# Design review: a minibinder for a ubiquinol-cytochrome c chaperone domain

The target is a ubiquinol-cytochrome c chaperone domain-containing protein from Robiginitomaculaceae.

Target sequence: MGLFDRLMGRDLPERKDARRIYRHLMAQARTPAFYGQGGIADDFDGRIDMIALHLTIIMERLRSEGEDGALLNQALFDEMKDDFEVALREEGISDTGVKRRIKPMIGHFYDRLKTYTDALKTENPQKTLADSFVIATENENPSTFALKLADYSLDWLKDLRTLSMKQITDGRIFFPEL

Starting binder sequence: EIITPSFNYETHYVAFEILDKNIDELKEKFKNGEKSVTFEVDGKEYVFYQDPDDKDTYYAEVDGELLKVTFYDD

All structures and binding outcomes described here are computed predictions, not measurements.

Round 1. The replacement p.Lys68Tyr alters the binder's fourth strand, where Lys68 forms a salt bridge with target Asp78 and meets target Gln74 through packing and a backbone hydrogen bond. Predicted affinity is lower than for the starting design, which remains the reference, the best design so far. The variant cannot be placed reliably on the target. Trading a flexible, charged side chain for a neutral ring may cost both fit and attraction to target Asp78.

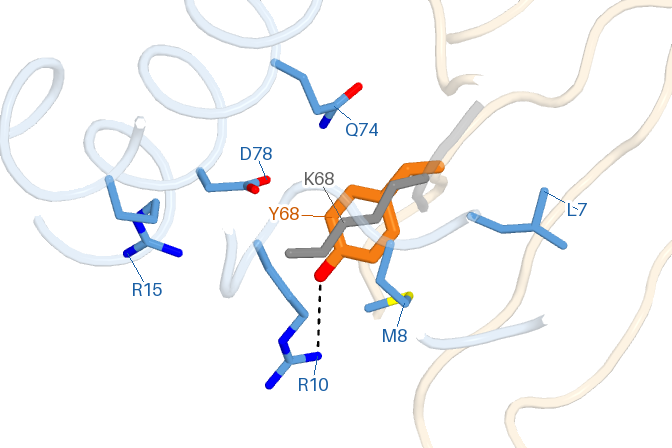
Binder p.Lys68Tyr, with the old side chain in gray, the new one in orange and target residues, including Gln74 and Asp78, in blue. In every panel, a dashed line is a polar contact in that particular model; some don't hold up in repeat predictions, and the text doesn't count them.

Round 2. In p.Ser6His/p.Phe16Tyr/p.Tyr72Met, the original loop serine grazes target Ala70 and Gln74, and the helix phenylalanine rests on target Lys103. The loop tyrosine hydrogen-bonds to target Lys81 and Glu85 and touches Lys99. Introduced together, the replacements impair predicted binding. No dependable bound structure emerges. Methionine cannot reproduce the tyrosine's hydrogen bonds, but any of the three changes could be responsible.

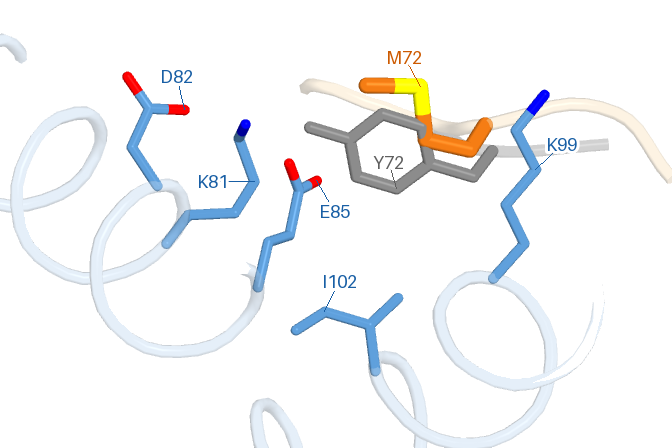
Binder p.Tyr72Met, overlaid on the reference pose, with target Lys81, Glu85 and Lys99.

Round 3. The set p.Pro5Tyr/p.His12Met/p.Tyr72Lys changes that same tyrosine, a loop proline lying against target Leu3, Glu67 and Leu71, and a helix histidine that touches target Phe77 and hydrogen-bonds to Tyr110. Against the reference, it likely loses heavily on predicted binding. Its placement is uncertain. Lost hydrogen bonds, or a positive charge near target Lys81 and Lys99, are possible causes that this round cannot separate.

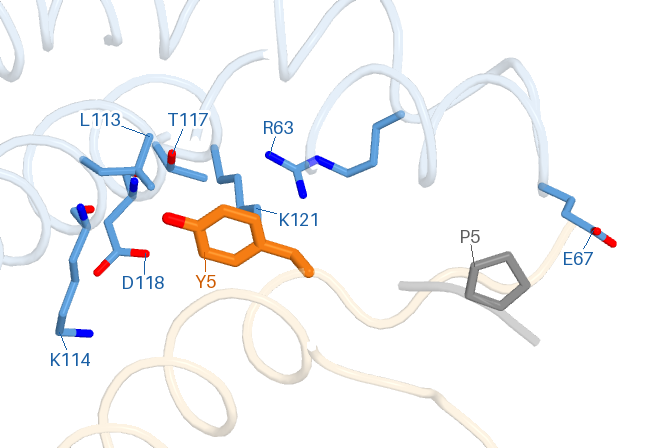
Binder p.Pro5Tyr, overlaid on the reference pose, with target residues including Arg63, Glu67 and Leu113.

Round 4. With p.Pro5Lys, only the proline beside target Leu3, Glu67 and Leu71 changes. Predicted affinity goes down. The new contacts are unresolved, but a charged side chain may suit the target's leucines poorly, even with a glutamate nearby.

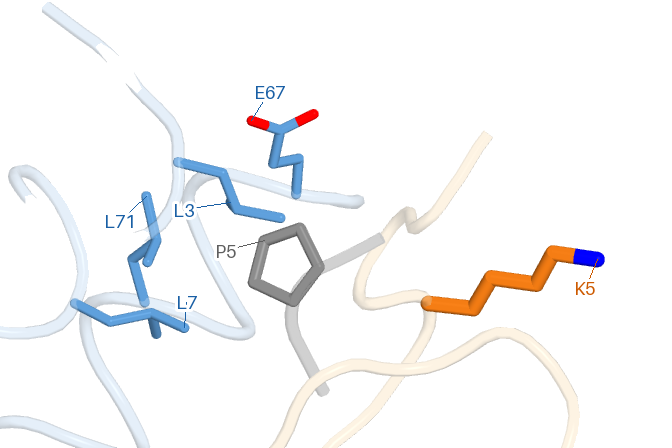
Binder p.Pro5Lys, overlaid on the reference pose, with target Leu3, Leu7, Glu67 and Leu71.

Round 5. On the binder's third strand, p.Tyr59Ile replaces a ring that covers target Phe4, Leu7 and Met8. Modelled affinity is similar to that of the reference, which stays in place. Isoleucine reaches the same residues, suggesting that this nonpolar patch accepts an aliphatic side chain as readily as an aromatic one.

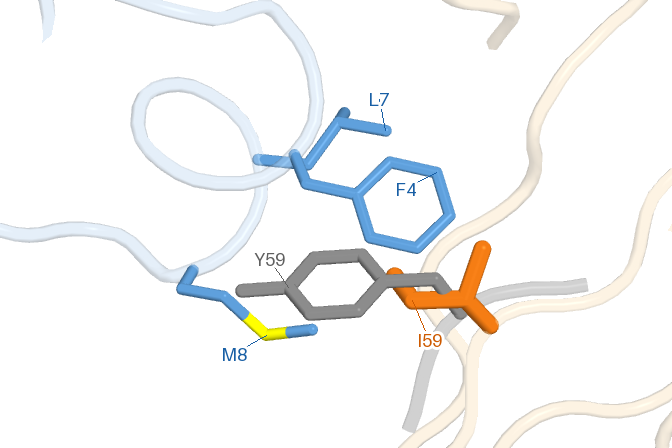
Binder p.Tyr59Ile with target Phe4, Leu7 and Met8.

Round 6. The replacement p.Pro5Phe returns to the proline next to target Leu3, Glu67 and Leu71. In this binder it has essentially no effect on predicted binding and is not kept. The ring contacts target Leu7, Glu67, Ala70, Leu71 and Gln74. The site seems to tolerate nonpolar bulk without rewarding the wider reach.

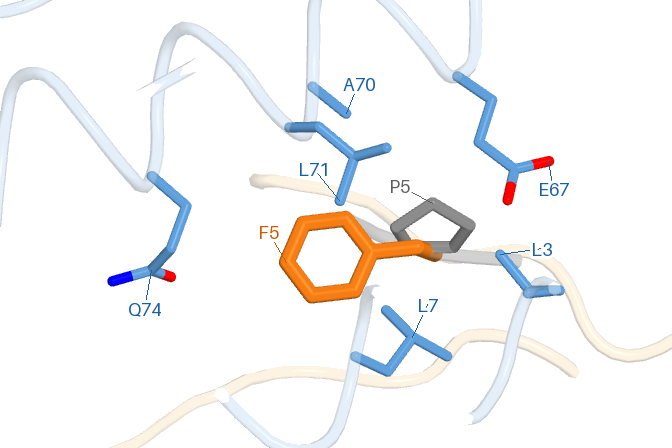
Binder p.Pro5Phe with target Leu7, Glu67, Ala70, Leu71 and Gln74.

Round 7. The set p.Thr11Ile/p.Val41Leu/p.Ala60Val alters the binder's helix, first strand and third strand, at positions with no lasting target contact. It likely wins on predicted binding and becomes the reference. The new side chains also stay off the target. Elsewhere, binder Ile2 and Ile3 meet target Arg6, with Ile3 adding a hydrogen bond between backbones, while binder Pro5, His12 and Tyr59 release target Glu67, Phe77 and Met8, respectively. Larger hydrophobic residues may firm up the binder's fold, though none can be credited individually.

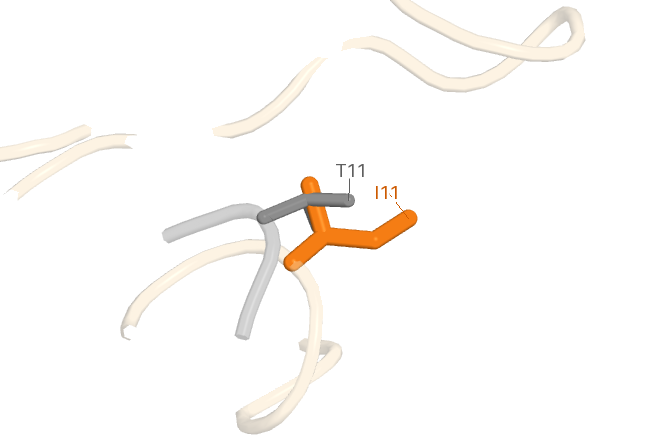
Binder p.Thr11Ile, with no target residue near enough to show.

Round 8. In p.Ser6Ala/p.Ile11Val/p.Gly64Asn, two loop residues and the newly installed helix isoleucine change, none of them in steady contact with the target. Predicted affinity drops sharply. There is no reliable complex, and contacts do not explain the loss. Altered loop geometry or internal packing might.

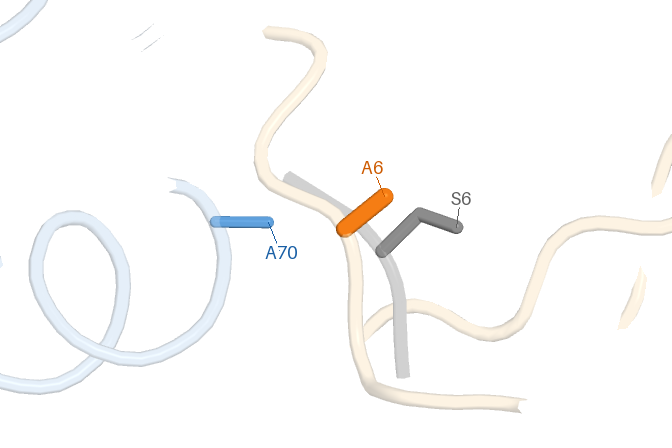
Binder p.Ser6Ala with target Ala70.

Round 9. The set p.Phe7Tyr/p.Phe16Ile/p.Phe71Ile replaces three rings. Binder Phe7 sits among target Met59, Asn73, Gln74, Phe77 and Leu113; binder Phe16 lies along target Lys103, Ile106, Gly107 and Tyr110; and binder Phe71 touches target Lys103. Predicted affinity is far lower than for the reference. The binding mode is uncertain. Burying a hydroxyl at binder position 7 could be costly, as could losing either of the other flat rings.

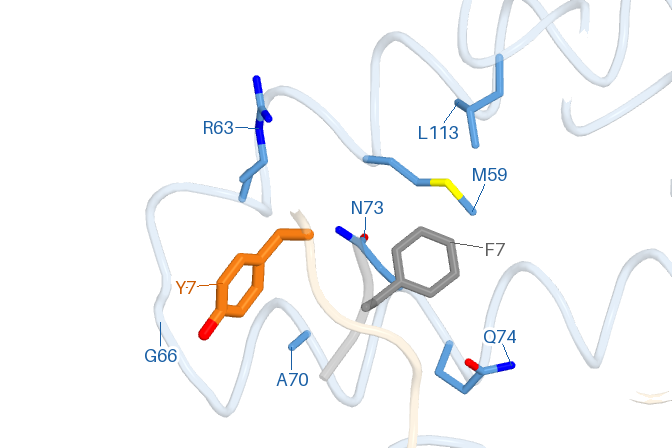
Binder p.Phe7Tyr, overlaid on the reference pose, with target Met59, Asn73, Gln74 and Leu113.

Round 10. The replacement p.Leu26Ile changes a helix residue that has no persistent target contact. Introduced into this binder, it greatly improves predicted binding and is carried forward. Ile26 likewise stays off the target, but binder Ile3 and Pro5 now meet target Leu3, Pro5 regains target Glu67, and the contacts with target Arg6 disappear. Moving the side chain's branch point may adjust the binder's internal packing, although the contacts do not clearly account for so large a gain.

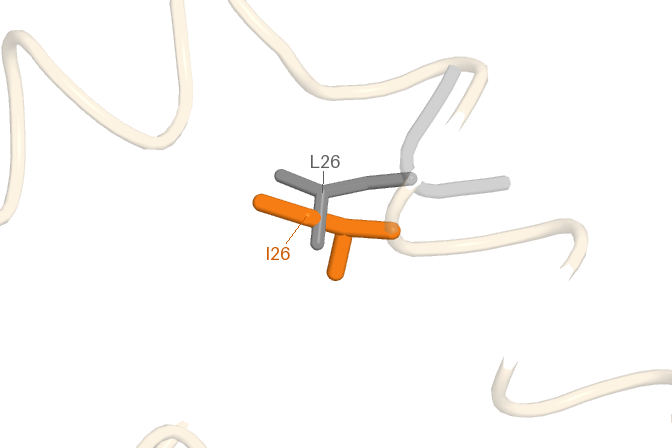
Binder p.Leu26Ile, with no target residue within drawing range.

Round 11. The set p.Tyr9Phe/p.Leu66Phe/p.Tyr72Asp spans helix, strand and loop. Binder Tyr9 lies against target Leu113, Lys114 and Thr117 and hydrogen-bonds to Asp118 and Lys121. Binder Leu66 touches target Leu3, Phe4 and Leu7, and binder Tyr72 hydrogen-bonds to target Lys81 and Glu85. Against the reference, the variant is expected to lose on binding by a wide margin. Binder Phe9 retains most of the packing, Phe66 loses target Leu7, and binder Asp72 pairs with target Lys99. Both tyrosines' hydrogen bonds are gone, a plausible cause that is not tested alone.

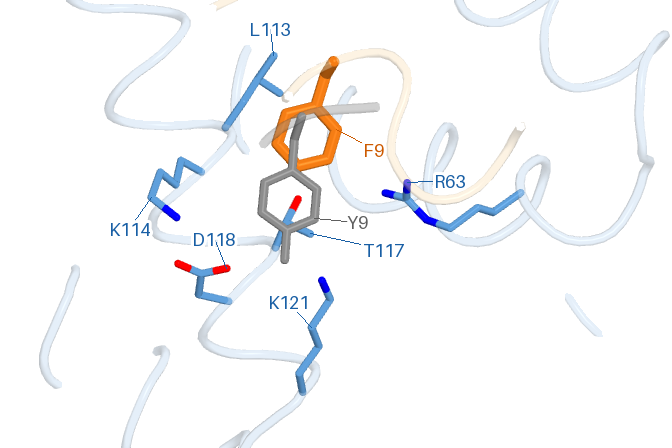
Binder p.Tyr9Phe with target Leu113, Lys114, Thr117, Asp118 and Lys121.

Round 12. In the helix, p.Glu10Ala removes a negative charge lying close to another on target Asp118. Predicted affinity falls steeply. Alanine makes no steady target contact, binder Phe7 leaves target Ala70 and Leu113, and binder Tyr9 loses its bond to target Lys121. Despite the apparent repulsion, the glutamate may help position the helix, perhaps through target Lys114, its salt-bridge partner in the starting design.

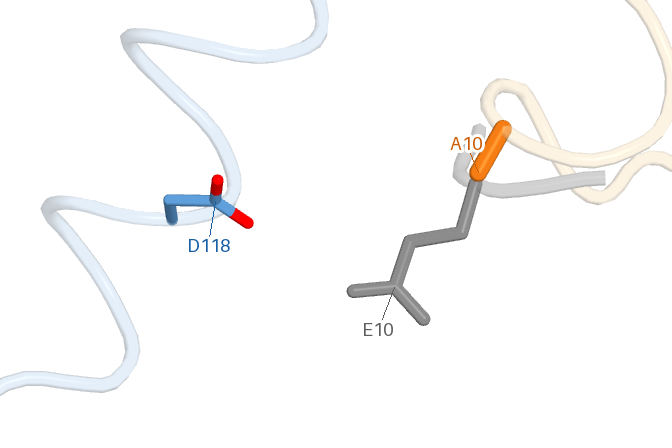
Binder p.Glu10Ala with target Asp118.

Round 13. The replacement p.Lys68Arg exchanges the lysine that touches target Gln74 and pairs with Asp78. Computed affinity is much lower than for the reference. Arginine keeps the salt bridge and adds backbone-mediated hydrogen bonds with target Leu7 and Gln74, but it also approaches target Arg15. That repulsion, along with contacts lost by binder Phe7, Tyr9 and Tyr13, may outweigh the additions.

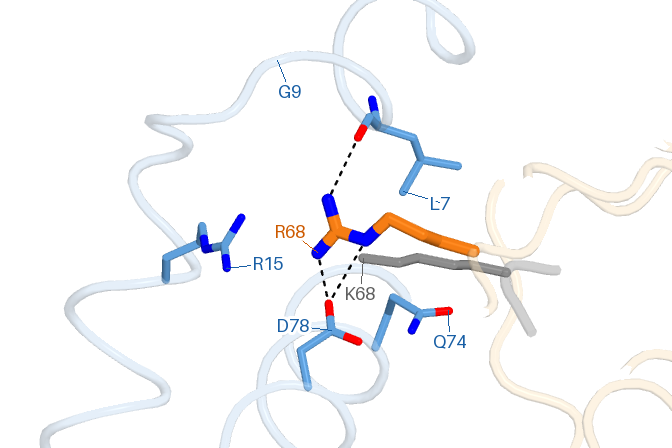
Binder p.Lys68Arg with target Leu7, Arg15, Gln74 and Asp78.

Round 14. Next, p.Lys68Tyr recurs on the current reference, replacing the same partner of target Gln74 and Asp78. Here it severely impairs predicted binding. Tyrosine touches target Leu7 and Gln74 and hydrogen-bonds to Asp78 in place of the salt bridge. Taken with the arginine result, this suggests that the site prefers both the charge and the slender shape of lysine.

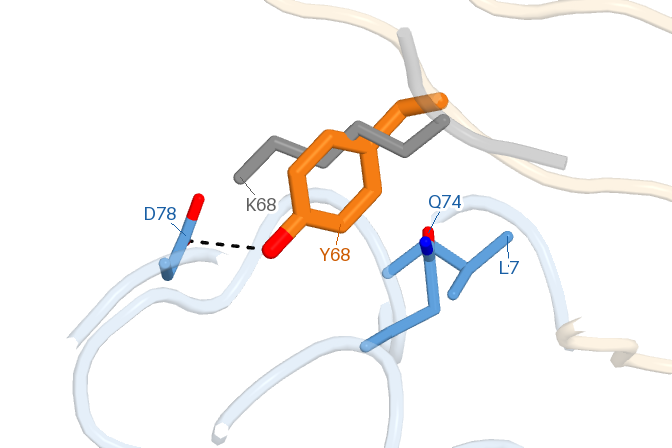
Binder p.Lys68Tyr with target Leu7, Gln74 and Asp78.

Round 15. With p.Thr4His, a loop threonine resting on target Glu67 changes. Against the reference, it likely loses substantially on predicted binding. Histidine keeps that contact and adds a hydrogen bond, yet binder Phe7, Tyr9 and Thr70 lose interactions with target Leu113, Lys121 and Ile106, respectively. The local gain may come at the price of shifting the wider interface.

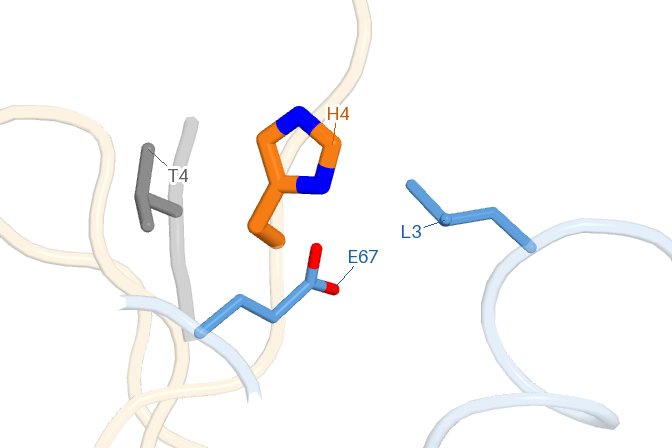
Binder p.Thr4His with target Leu3 and Glu67.

Round 16. On the fourth strand, p.Leu67Val shortens a residue that only brushes target Leu7. Predicted affinity goes up, and the variant becomes the reference. Valine has no steady target contact, and binder Pro5 parts from target Leu3 and Leu71, so contacts do not explain the gain. Valine's preference for strands may steady the segment bearing binder Lys68 and Thr70.

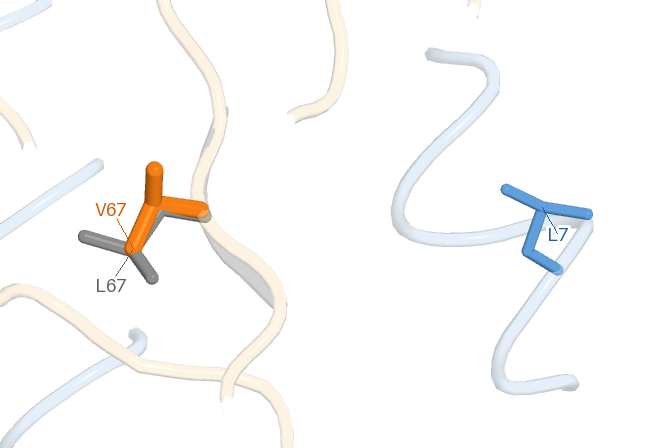
Binder p.Leu67Val with target Leu7.

Round 17. The set p.Phe7Tyr/p.Asp51Glu/p.Tyr59Ser changes the ring seated among target Met59, Phe77 and Leu113, a loop aspartate with no regular target partner, and the tyrosine on target Phe4. Predicted affinity is far below that of the reference. No trustworthy placement emerges. Serine offers little to a nonpolar patch, and tyrosine at binder position 7 again accompanies a large loss, but neither effect is isolated.

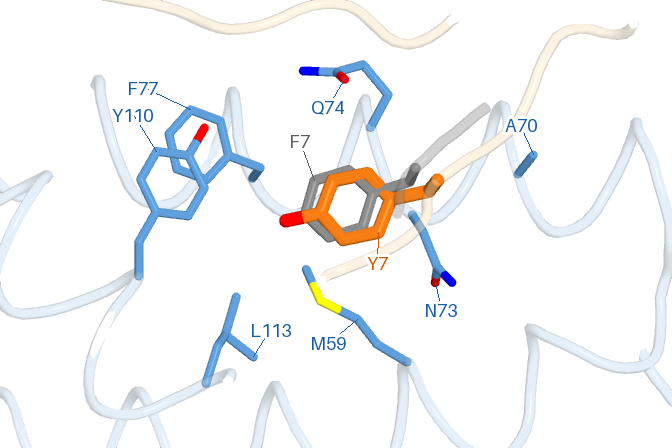
Binder p.Phe7Tyr with target Met59, Ala70, Asn73, Gln74, Phe77 and Leu113.

Round 18. In p.Tyr9Phe/p.Phe16Lys/p.Tyr72Asp, the first tyrosine hydrogen-bonds to target Asp118 and the second to target Lys81 and Glu85, while the phenylalanine covers target Lys103, Ile106, Gly107 and Tyr110. Together the replacements strongly impair predicted binding. The new contacts cannot be assigned. Likely contributors are the missing tyrosine hydroxyls and a positive charge replacing a ring beside target Lys103.

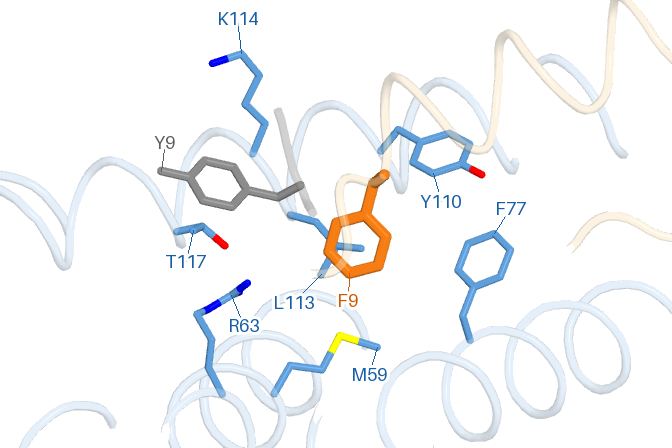
Binder p.Tyr9Phe with target Arg63, Leu113, Lys114 and Thr117.

The best design overall carries p.Thr11Ile/p.Leu26Ile/p.Val41Leu/p.Ala60Val/p.Leu67Val. It is predicted to bind far better than the starting design, and its interface is modelled with confidence.

Final binder sequence: EIITPSFNYEIHYVAFEILDKNIDEIKEKFKNGEKSVTFELDGKEYVFYQDPDDKDTYYVEVDGELVKVTFYDD

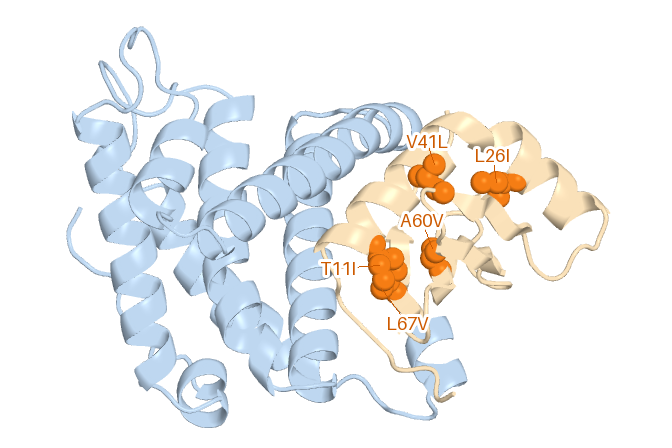
The final complex, with the target in pale blue, the binder in pale orange and side chains that differ from the start as orange spheres.

For this target, the predictions favor a binder that lays aromatic rings across its helices. Binder Phe7 fills the site around target Met59, Phe77 and Leu113, while binder His12, Tyr13 and Phe16 gather around target Tyr110. Tyrosine appears to suit binder positions 9 and 72, combining packing with hydrogen bonds to target Asp118 and to Lys81 and Glu85, respectively. These preferences rest on modelled contacts and grouped replacements. Single replacements give firmer support for lysine at binder position 68, opposite target Asp78, and for keeping binder Glu10 and Thr4. Binder Asp20, Asp56 and Asp74 pair with target Lys103 or Lys99 but are untested, and binder positions 5 and 59 tolerate the nonpolar alternatives phenylalanine and isoleucine, respectively.

The predictions argue against lysine at binder position 5, arginine or tyrosine at 68, and changing several interface aromatics at once. An added hydrogen bond or a removed like-charge pair does not by itself signal improvement. Every predicted gain comes from keeping the main contact residues and making modest hydrophobic replacements at positions with little or no target contact, plausibly by refining the fold that presents the interface.